Scientist: The target is a protein called Repressor, or possibly one domain of it: MCYDYSKLAGRIVEKFGTQYNFAIAMGLSERTISLKMNGKVSWKDTEITKACKLLDLETNFIHLYFFKEKVHVCEQR

The starting binder is an antibody Fv: VH: EVQLQQSGAELVKPGASVKLSCTASGFTFTSGFMHWVKQRPEQGLEWIGRIDPLTGNTKYDPKFQGKATITADTSSNAAYLQLSSLTSEDTAVYFCARIGGYSNYWGQGTLVTVSS VL: DIVLTQSPASLAVSLGQRATISCRASESLSLVPFDDLHWYQQKPGQPPKLLIYRASNLASGIPTRFSGSGSRTDFTLTINPVEADDVATYYCQQSLGPPRAFGGGTKLEIK

Predicted structure:
Amino acid sequence: MCYDYSKLAGRIVEKFGTQYNFAIAMGLSERTISLKMNGKVSWKDTEITKACKLLDLETNFIHLYFFKEKVHVCEQR
Amino acid sequence: EVQLQQSGAELVKPGASVKLSCTASGFTFTSGFMHWVKQRPEQGLEWIGRIDPLTGNTKYDPKFQGKATITADTSSNAAYLQLSSLTSEDTAVYFCARIGGYSNYWGQGTLVTVSS
Amino acid sequence: DIVLTQSPASLAVSLGQRATISCRASESLSLVPFDDLHWYQQKPGQPPKLLIYRASNLASGIPTRFSGSGSRTDFTLTINPVEADDVATYYCQQSLGPPRAFGGGTKLEIK
């Protein structure tokens, strides 16, 4: 599954300035966050919950941040 | 350049409603929250609430629950504050703001005066 | 809800001296690696102006005579040396979560 994380990335930059700072708050390495944001490593449910708390996002809207499918590109996988 | 341009001063009667606007430019409107802050004359700052423009989700300080309604329009990059059942206690300057984390931008404020 | 308590409510300081303003939070504001506490200056008829973000980081364009320190629940804004342009009200503000609280403010005057 190929996801568009552009809205999540925007929120991360707004709150934390960098993915590095967000990774520290998540208790994850910057490399792990980068792999997740590039679609190479999946998000765990506990990681999504923690990210929502850190970013002040409502869990009923997680589909807009974590599960927004990329149009066109995802059809080729 | 980032700008938060607020609507002009309002003179309104008790019991009426008023809707204030805040138009944003120079940043991605949906990437963060728009906040509203009240300041009565010679008083401190009171946080009213905020909206996530991407989702329409709002959160309010309990003291403004039922008094304030915050909305946003992504087509016009505007946030709105509606105040209902106005009383003299609502006479204040109302600021919109893009605050929290790395964003820090404030509108110029809108004076609302409630008088008979 | 997180409560921010500022002290003193007002402060008179001679030009060239040090002013110290305290902000205490009812809960820790720590969001590793940061503390989500900010300091603002407000002059009459103007919106608040950011001085210090995340406890100790100087905002762009702010003179180095402003500094912030502290962590978790206890925070301090220091102005050294105080200049005439510093006559204003100073607020602390937390952004850890809603409701986003402001401190009650500290008025700085020159004596």

How does it sit?

Colleague: All the structures and outcomes here come from computation, with no experiment behind them. Numbering runs sequentially along each chain, and binder residues carry VH or VL. VH loops cover the target's helix from K7 to E14 and its F61, L64 and Y65, while VL loops meet target K15, F16 and I24. Both chains form salt bridges to target D56. This design is the current lead until another beats it.

Scientist: VH S31 packs on target G10 and hydrogen-bonds to E14, while VH D52 hydrogen-bonds to target Y65. How do VH S31D and D52L compare?

Colleague: They probably underperform the current lead by far, with no reliable pose predicted. Aspartate may repel target E14, and leucine cannot make the hydrogen bond. Either could be responsible.

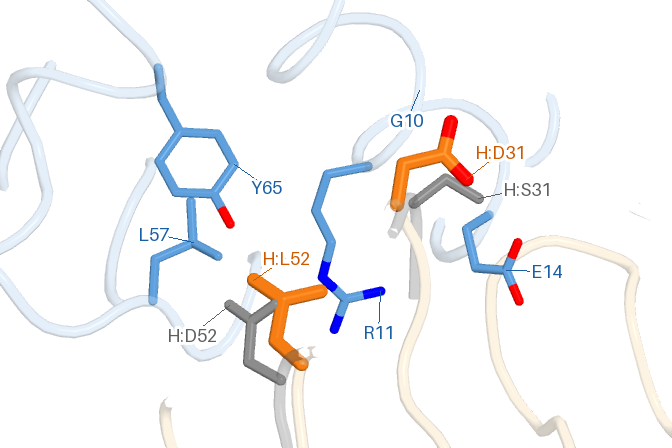
VH S31D and D52L overlaid on the earlier pose near target R11, E14 and Y65, with old side chains gray, new ones orange and target residues blue. Here and below, any dashes link polar atoms that lie close in one sampled model; the discussion ignores those that don't recur across predictions.

Scientist: VL D36 forms a salt bridge with target K15, and VL R54 hydrogen-bonds to that lysine's backbone, close to its like charge. Which binds more strongly, the current lead or VL D36E with R54D?

Colleague: The current lead, by a wide predicted margin. The variant finds no convincing placement. Extra negative charge might seem to suit lysine, but the substitutions may disturb the geometry around it.

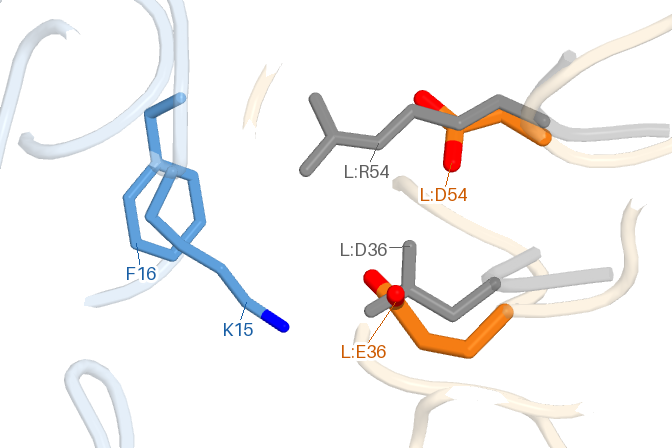
VL D36E and R54D overlaid on the earlier pose beside target K15 and F16.

Scientist: Consider VL D36A alone, at that same salt bridge. Does it raise, lower or preserve binding?

Colleague: It lowers predicted binding sharply and leaves the pose uncertain. Alanine cannot pair with target K15, which suggests this design depends on the bridge.

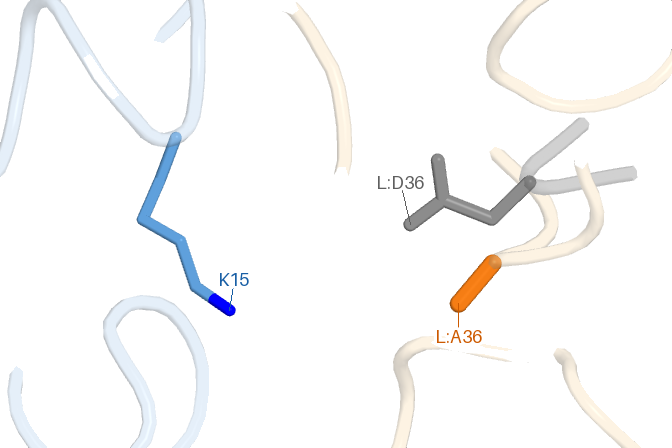
VL D36A beside target K15.

Scientist: VH T30 grazes target K7, and VL V32 grazes target I24 and A25. How would VH T30K with VL V32I fare?

Colleague: Likely worse than the current lead. The lysine packs on target K7, the isoleucine only brushes A25, and VH S103 trades its hydrogen bond to target E14 for packing. That trade, or the neighboring positive charges, may be the cost.

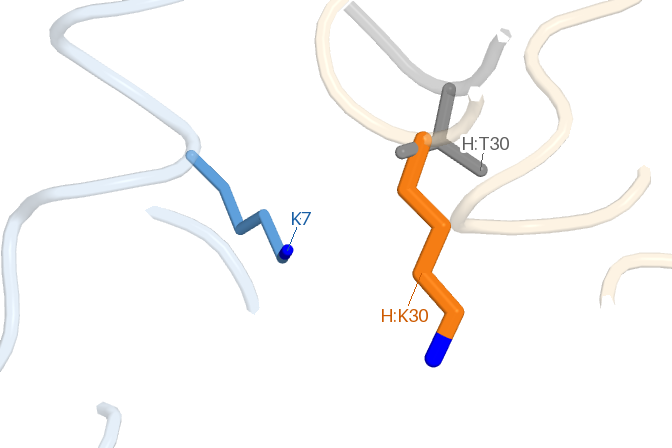
VH T30K beside target K7.

Scientist: VH F33 packs on target R11 and D56, and VL F34 on target F16. Where does VH F33Y with VL F34L rank?

Colleague: Below the current lead in the predictions. The tyrosine adds hydrogen bonds to target R11 and the D56 backbone, and the leucine packs on target F16 and A25. But VH R50 shifts its salt bridge from target D56 to E58, and VL L31 leaves target F16. Those losses may outweigh the gains.

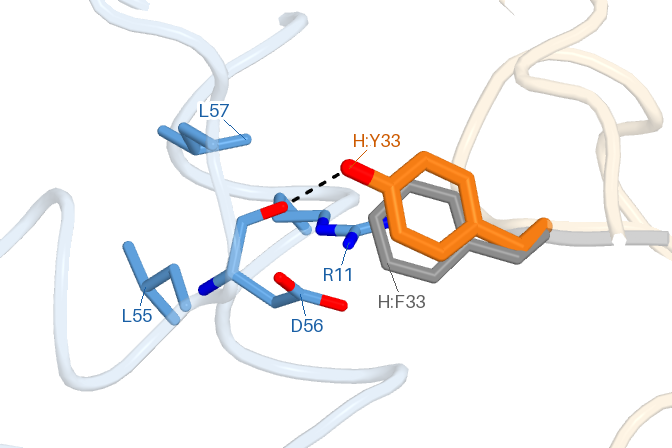
VH F33Y near target R11, D56 and L57.

Scientist: Take VH S31Y, N57G and Y102T with VL R100Y. VH S31 touches target G10 and E14, VH N57 packs on target F61, and VH Y102 meets target E14, F16 and G17. VL R100 pairs with target D56, near R11. Does this design hold on more tightly?

Colleague: Seemingly yes, by prediction, and it becomes the current lead. VH Y31 packs on target K7 and G10, with a backbone hydrogen bond to R11. VL Y100 hydrogen-bonds to target D56, while VH G57 and T102 make only light contact. Broader packing and less repulsion from target R11 plausibly help, but no substitution is isolated.

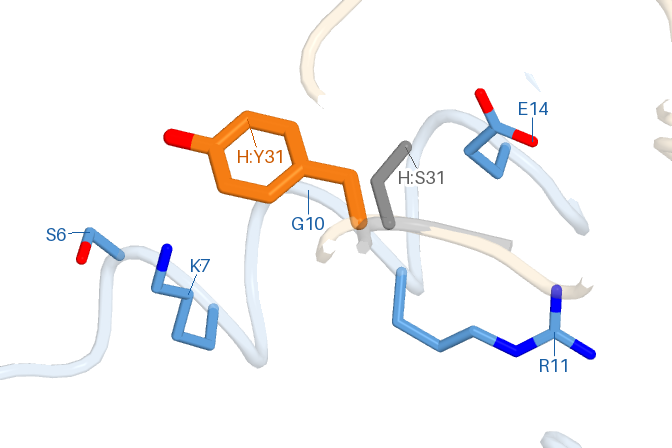
VH S31Y near target S6, K7, G10, R11 and E14.

Scientist: VH I99 has no steady target contact. What does VH I99M do?

Colleague: It probably matches the current lead, which stays. Methionine only brushes target E14, apparently too little to matter.

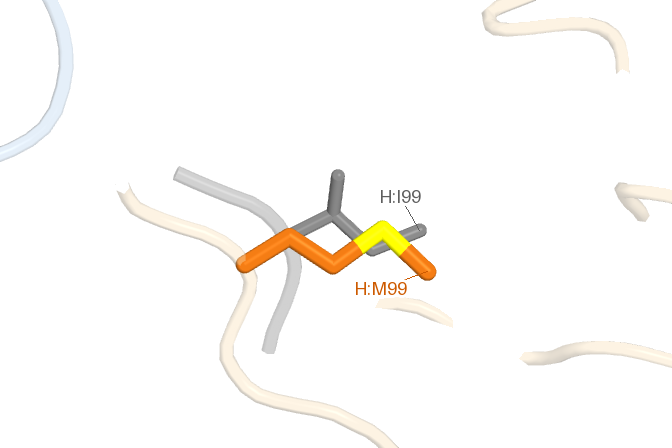
VH I99M, with no target residue close enough to draw.

Scientist: VH Y31 lies on target K7 and G10 and bonds to R11's backbone, and VL Y100 bonds to target D56. Which is stronger, the current lead or VH Y31W with VL Y100F?

Colleague: The current lead is predicted to bind more strongly. Tryptophan keeps target G10 and R11 but loses the K7 packing. Phenylalanine lacks the hydroxyl that bonds to target D56. Both losses could contribute.

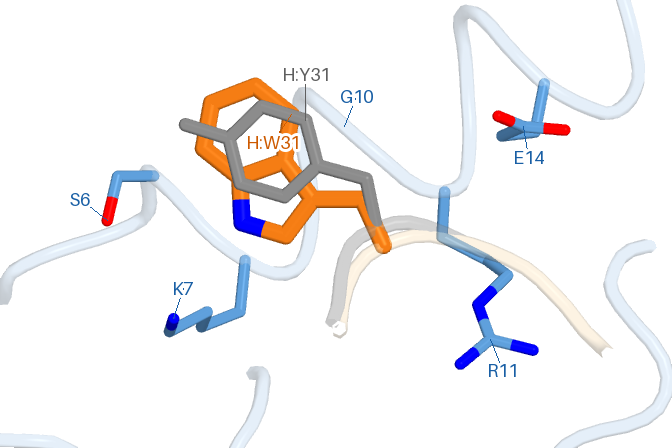
VH Y31W near target K7, G10 and R11.

Scientist: VH D52 bonds to target Y65 and sits near the like-charged E58, while VH G100 grazes target E14. What do VH D52M and G100H do to binding?

Colleague: They lower it greatly in the model, with no trustworthy pose. Methionine removes the repulsion but also the hydrogen bond, and histidine may crowd a spot suited to glycine.

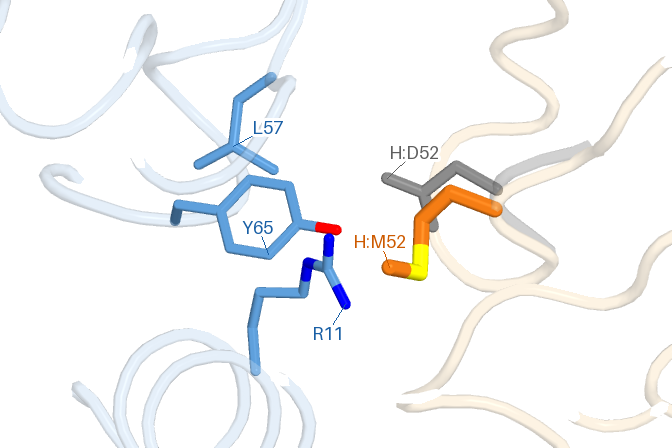
VH D52M overlaid on the earlier pose near target R11, L57 and Y65.

Scientist: And were VH D52M paired with VH F33W, replacing the ring on target R11 and D56?

Colleague: Likely far worse than the current lead, again without a settled pose. Tryptophan may be too bulky there. Each design replacing VH D52 fares badly, which implicates the aspartate, though each carries another substitution.

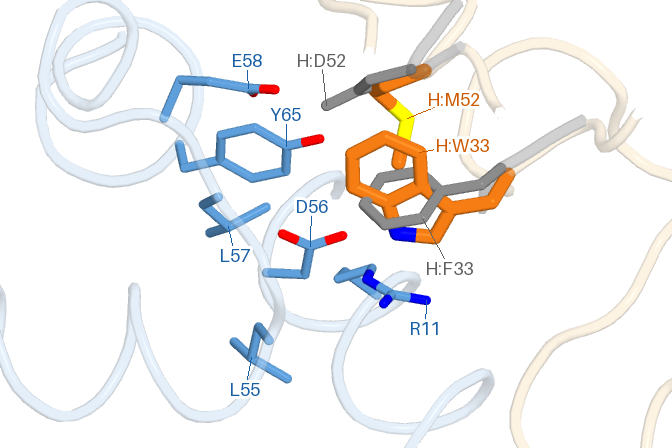
VH F33W and D52M overlaid on the earlier pose near target R11, D56 and Y65.

Scientist: VH S103 now just brushes target E14, and VL D36 still pairs with target K15. How does VH S103L with VL D36A rank?

Colleague: Above the current lead in predicted binding, so both carry forward. Leucine packs on target E14, while alanine makes no steady contact. VH F33 gains target L57 and a backbone hydrogen bond to E14, and VL L96 takes over from VL S95 in bonding to target K15. VL D36A is very costly in the starting design, so the bridge's value seems to depend on its surroundings.

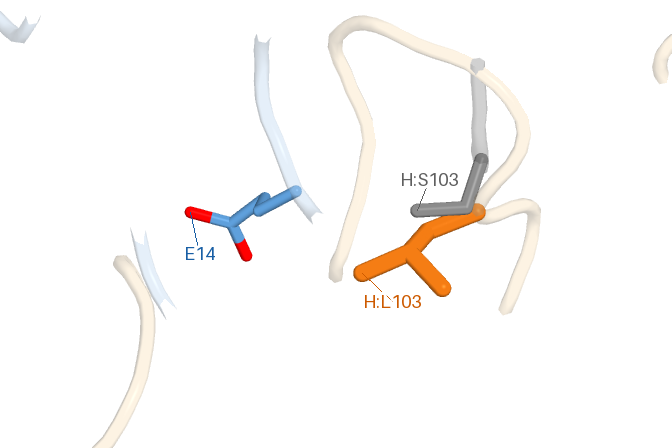
VH S103L beside target E14.

Scientist: VL L31 packs on target F16, and VL Y100 bonds to and packs on target D56. Do VL L31D and Y100F tighten the hold?

Colleague: Seemingly not; the modelled grip loosens. Aspartate leaves target F16 and only grazes L54, while phenylalanine hardly reaches target D56. A charge probably suits that hydrophobic patch poorly, and the hydroxyl may be missed again.

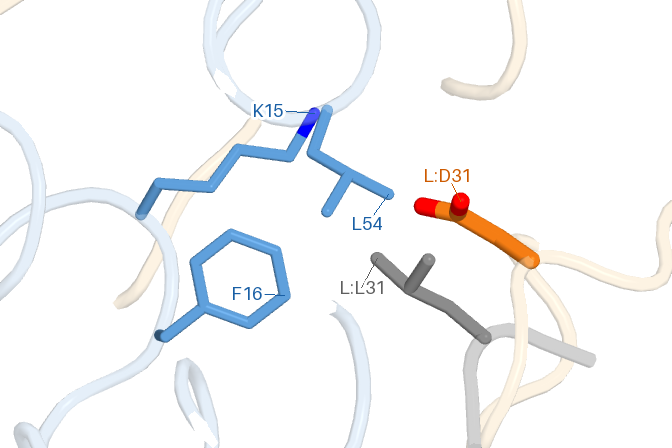
VL L31D near target K15, F16 and L54.

Scientist: VH Y31 now contacts target S6, K7 and R11, and VL R54 packs on target F16. How do VH Y31T and VL R54Y compare?

Colleague: They probably fall far short of the current lead, and no dependable pose emerges. Threonine offers less surface to the helix, and a rigid ring may not fit where arginine does.

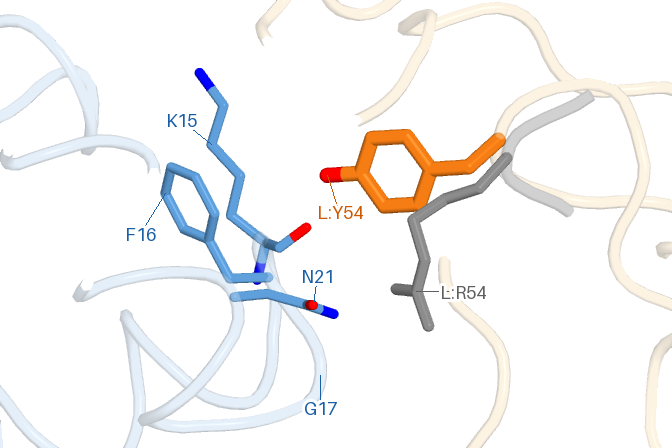
VL R54Y overlaid on the earlier pose near target K15, F16, G17 and N21.

Scientist: Consider VH Y31K, R50H, T55F and T58A. Besides VH Y31 on the helix, VH R50 bonds to target D56, VH T55 packs on target F61, L64 and Y65, and VH T58 grazes target E58. Which design is stronger?

Colleague: The current lead, by far, in the predictions. Lysine only skims target K7, G10 and R11, and histidine loses the D56 salt bridge. Phenylalanine trades target F61 for K7, while alanine still grazes E58. Weakening two anchors together may explain the drop.

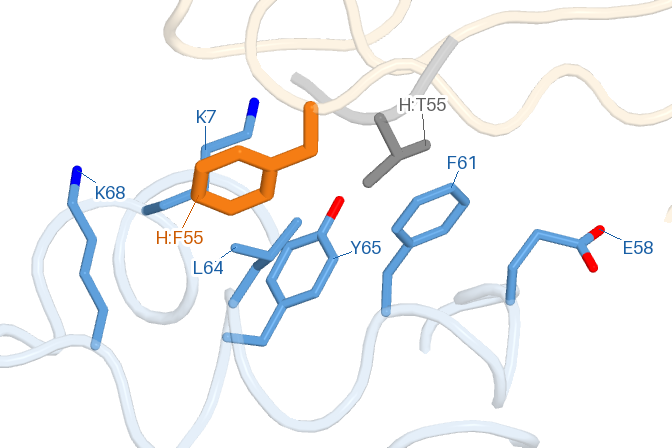
VH T55F near target K7, F61, L64 and Y65.

Scientist: VH L103 packs on target E14. Does VH L103Y raise, lower or preserve binding?

Colleague: It raises predicted binding and becomes the current lead. Tyrosine also packs on target E14, and neighboring VH T102 gains hydrogen bonds to the backbone of target V13 and E14. The ring may seat the loop better, and this gain traces to one substitution.

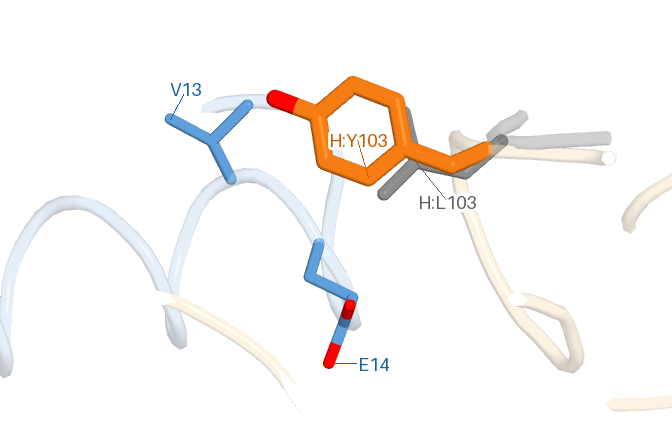
VH L103Y beside target V13 and E14.

Scientist: VH T55 packs on target F61 and Y65, and VH Y103 on target E14. VL V32 grazes target N21, I24 and A25, and VL P33 packs on the first two. How would VH T55S and Y103L with VL V32S and P33S fare?

Colleague: Likely worse than the current lead. VH S55 keeps target F61 but loses Y65, and VH L103 has no steady contact. VL S32 packs on target I24, while VL S33 loosens. Salt bridges from VH D52 to target K7 and VH R98 to target E14 also vanish. Smaller side chains may support the loops less well.

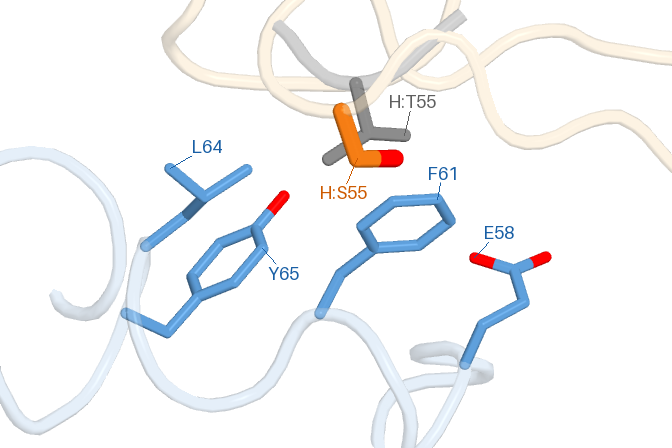
VH T55S near target F61, L64 and Y65.

Scientist: Which design is best overall, and what does this target want?

Colleague: The best carries VH S31Y, N57G, Y102T and S103Y with VL D36A and R100Y. It is predicted to bind far better than the start, with a confidently modelled interface: VH: EVQLQQSGAELVKPGASVKLSCTASGFTFTYGFMHWVKQRPEQGLEWIGRIDPLTGGTKYDPKFQGKATITADTSSNAAYLQLSSLTSEDTAVYFCARIGGTYNYWGQGTLVTVSS VL: DIVLTQSPASLAVSLGQRATISCRASESLSLVPFDALHWYQQKPGQPPKLLIYRASNLASGIPTRFSGSGSRTDFTLTINPVEADDVATYYCQQSLGPPYAFGGGTKLEIK

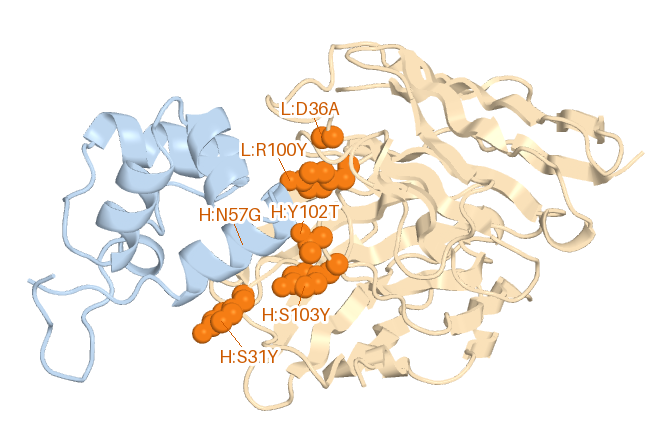
The final complex, with the target pale blue, the binder pale orange and side chains differing from the start as orange spheres.

Colleague: The predictions favor tyrosines at VH 31 and 103 against the target's helix from S6 to E14, with VH R98 pairing with E14 and VH T102 bonding to the backbone. Target D56 suits positive VH R50 and K59 plus the hydroxyl of VL Y100. Acidic VH D52 serves target K7 and Y65. Nonpolar surfaces matter too: VH F33 on target R11 and L57, VH L54 and T55 around target Y65, and VL L31, P33 and F34 across target F16 to I24.

They disfavor replacing VH Y31, VH D52 or VL R54, removing the VL Y100 hydroxyl, or putting a charge beside target F16, although that evidence comes from combined substitutions. The salt bridge to target K15 appears dispensable only once other contacts support the interface.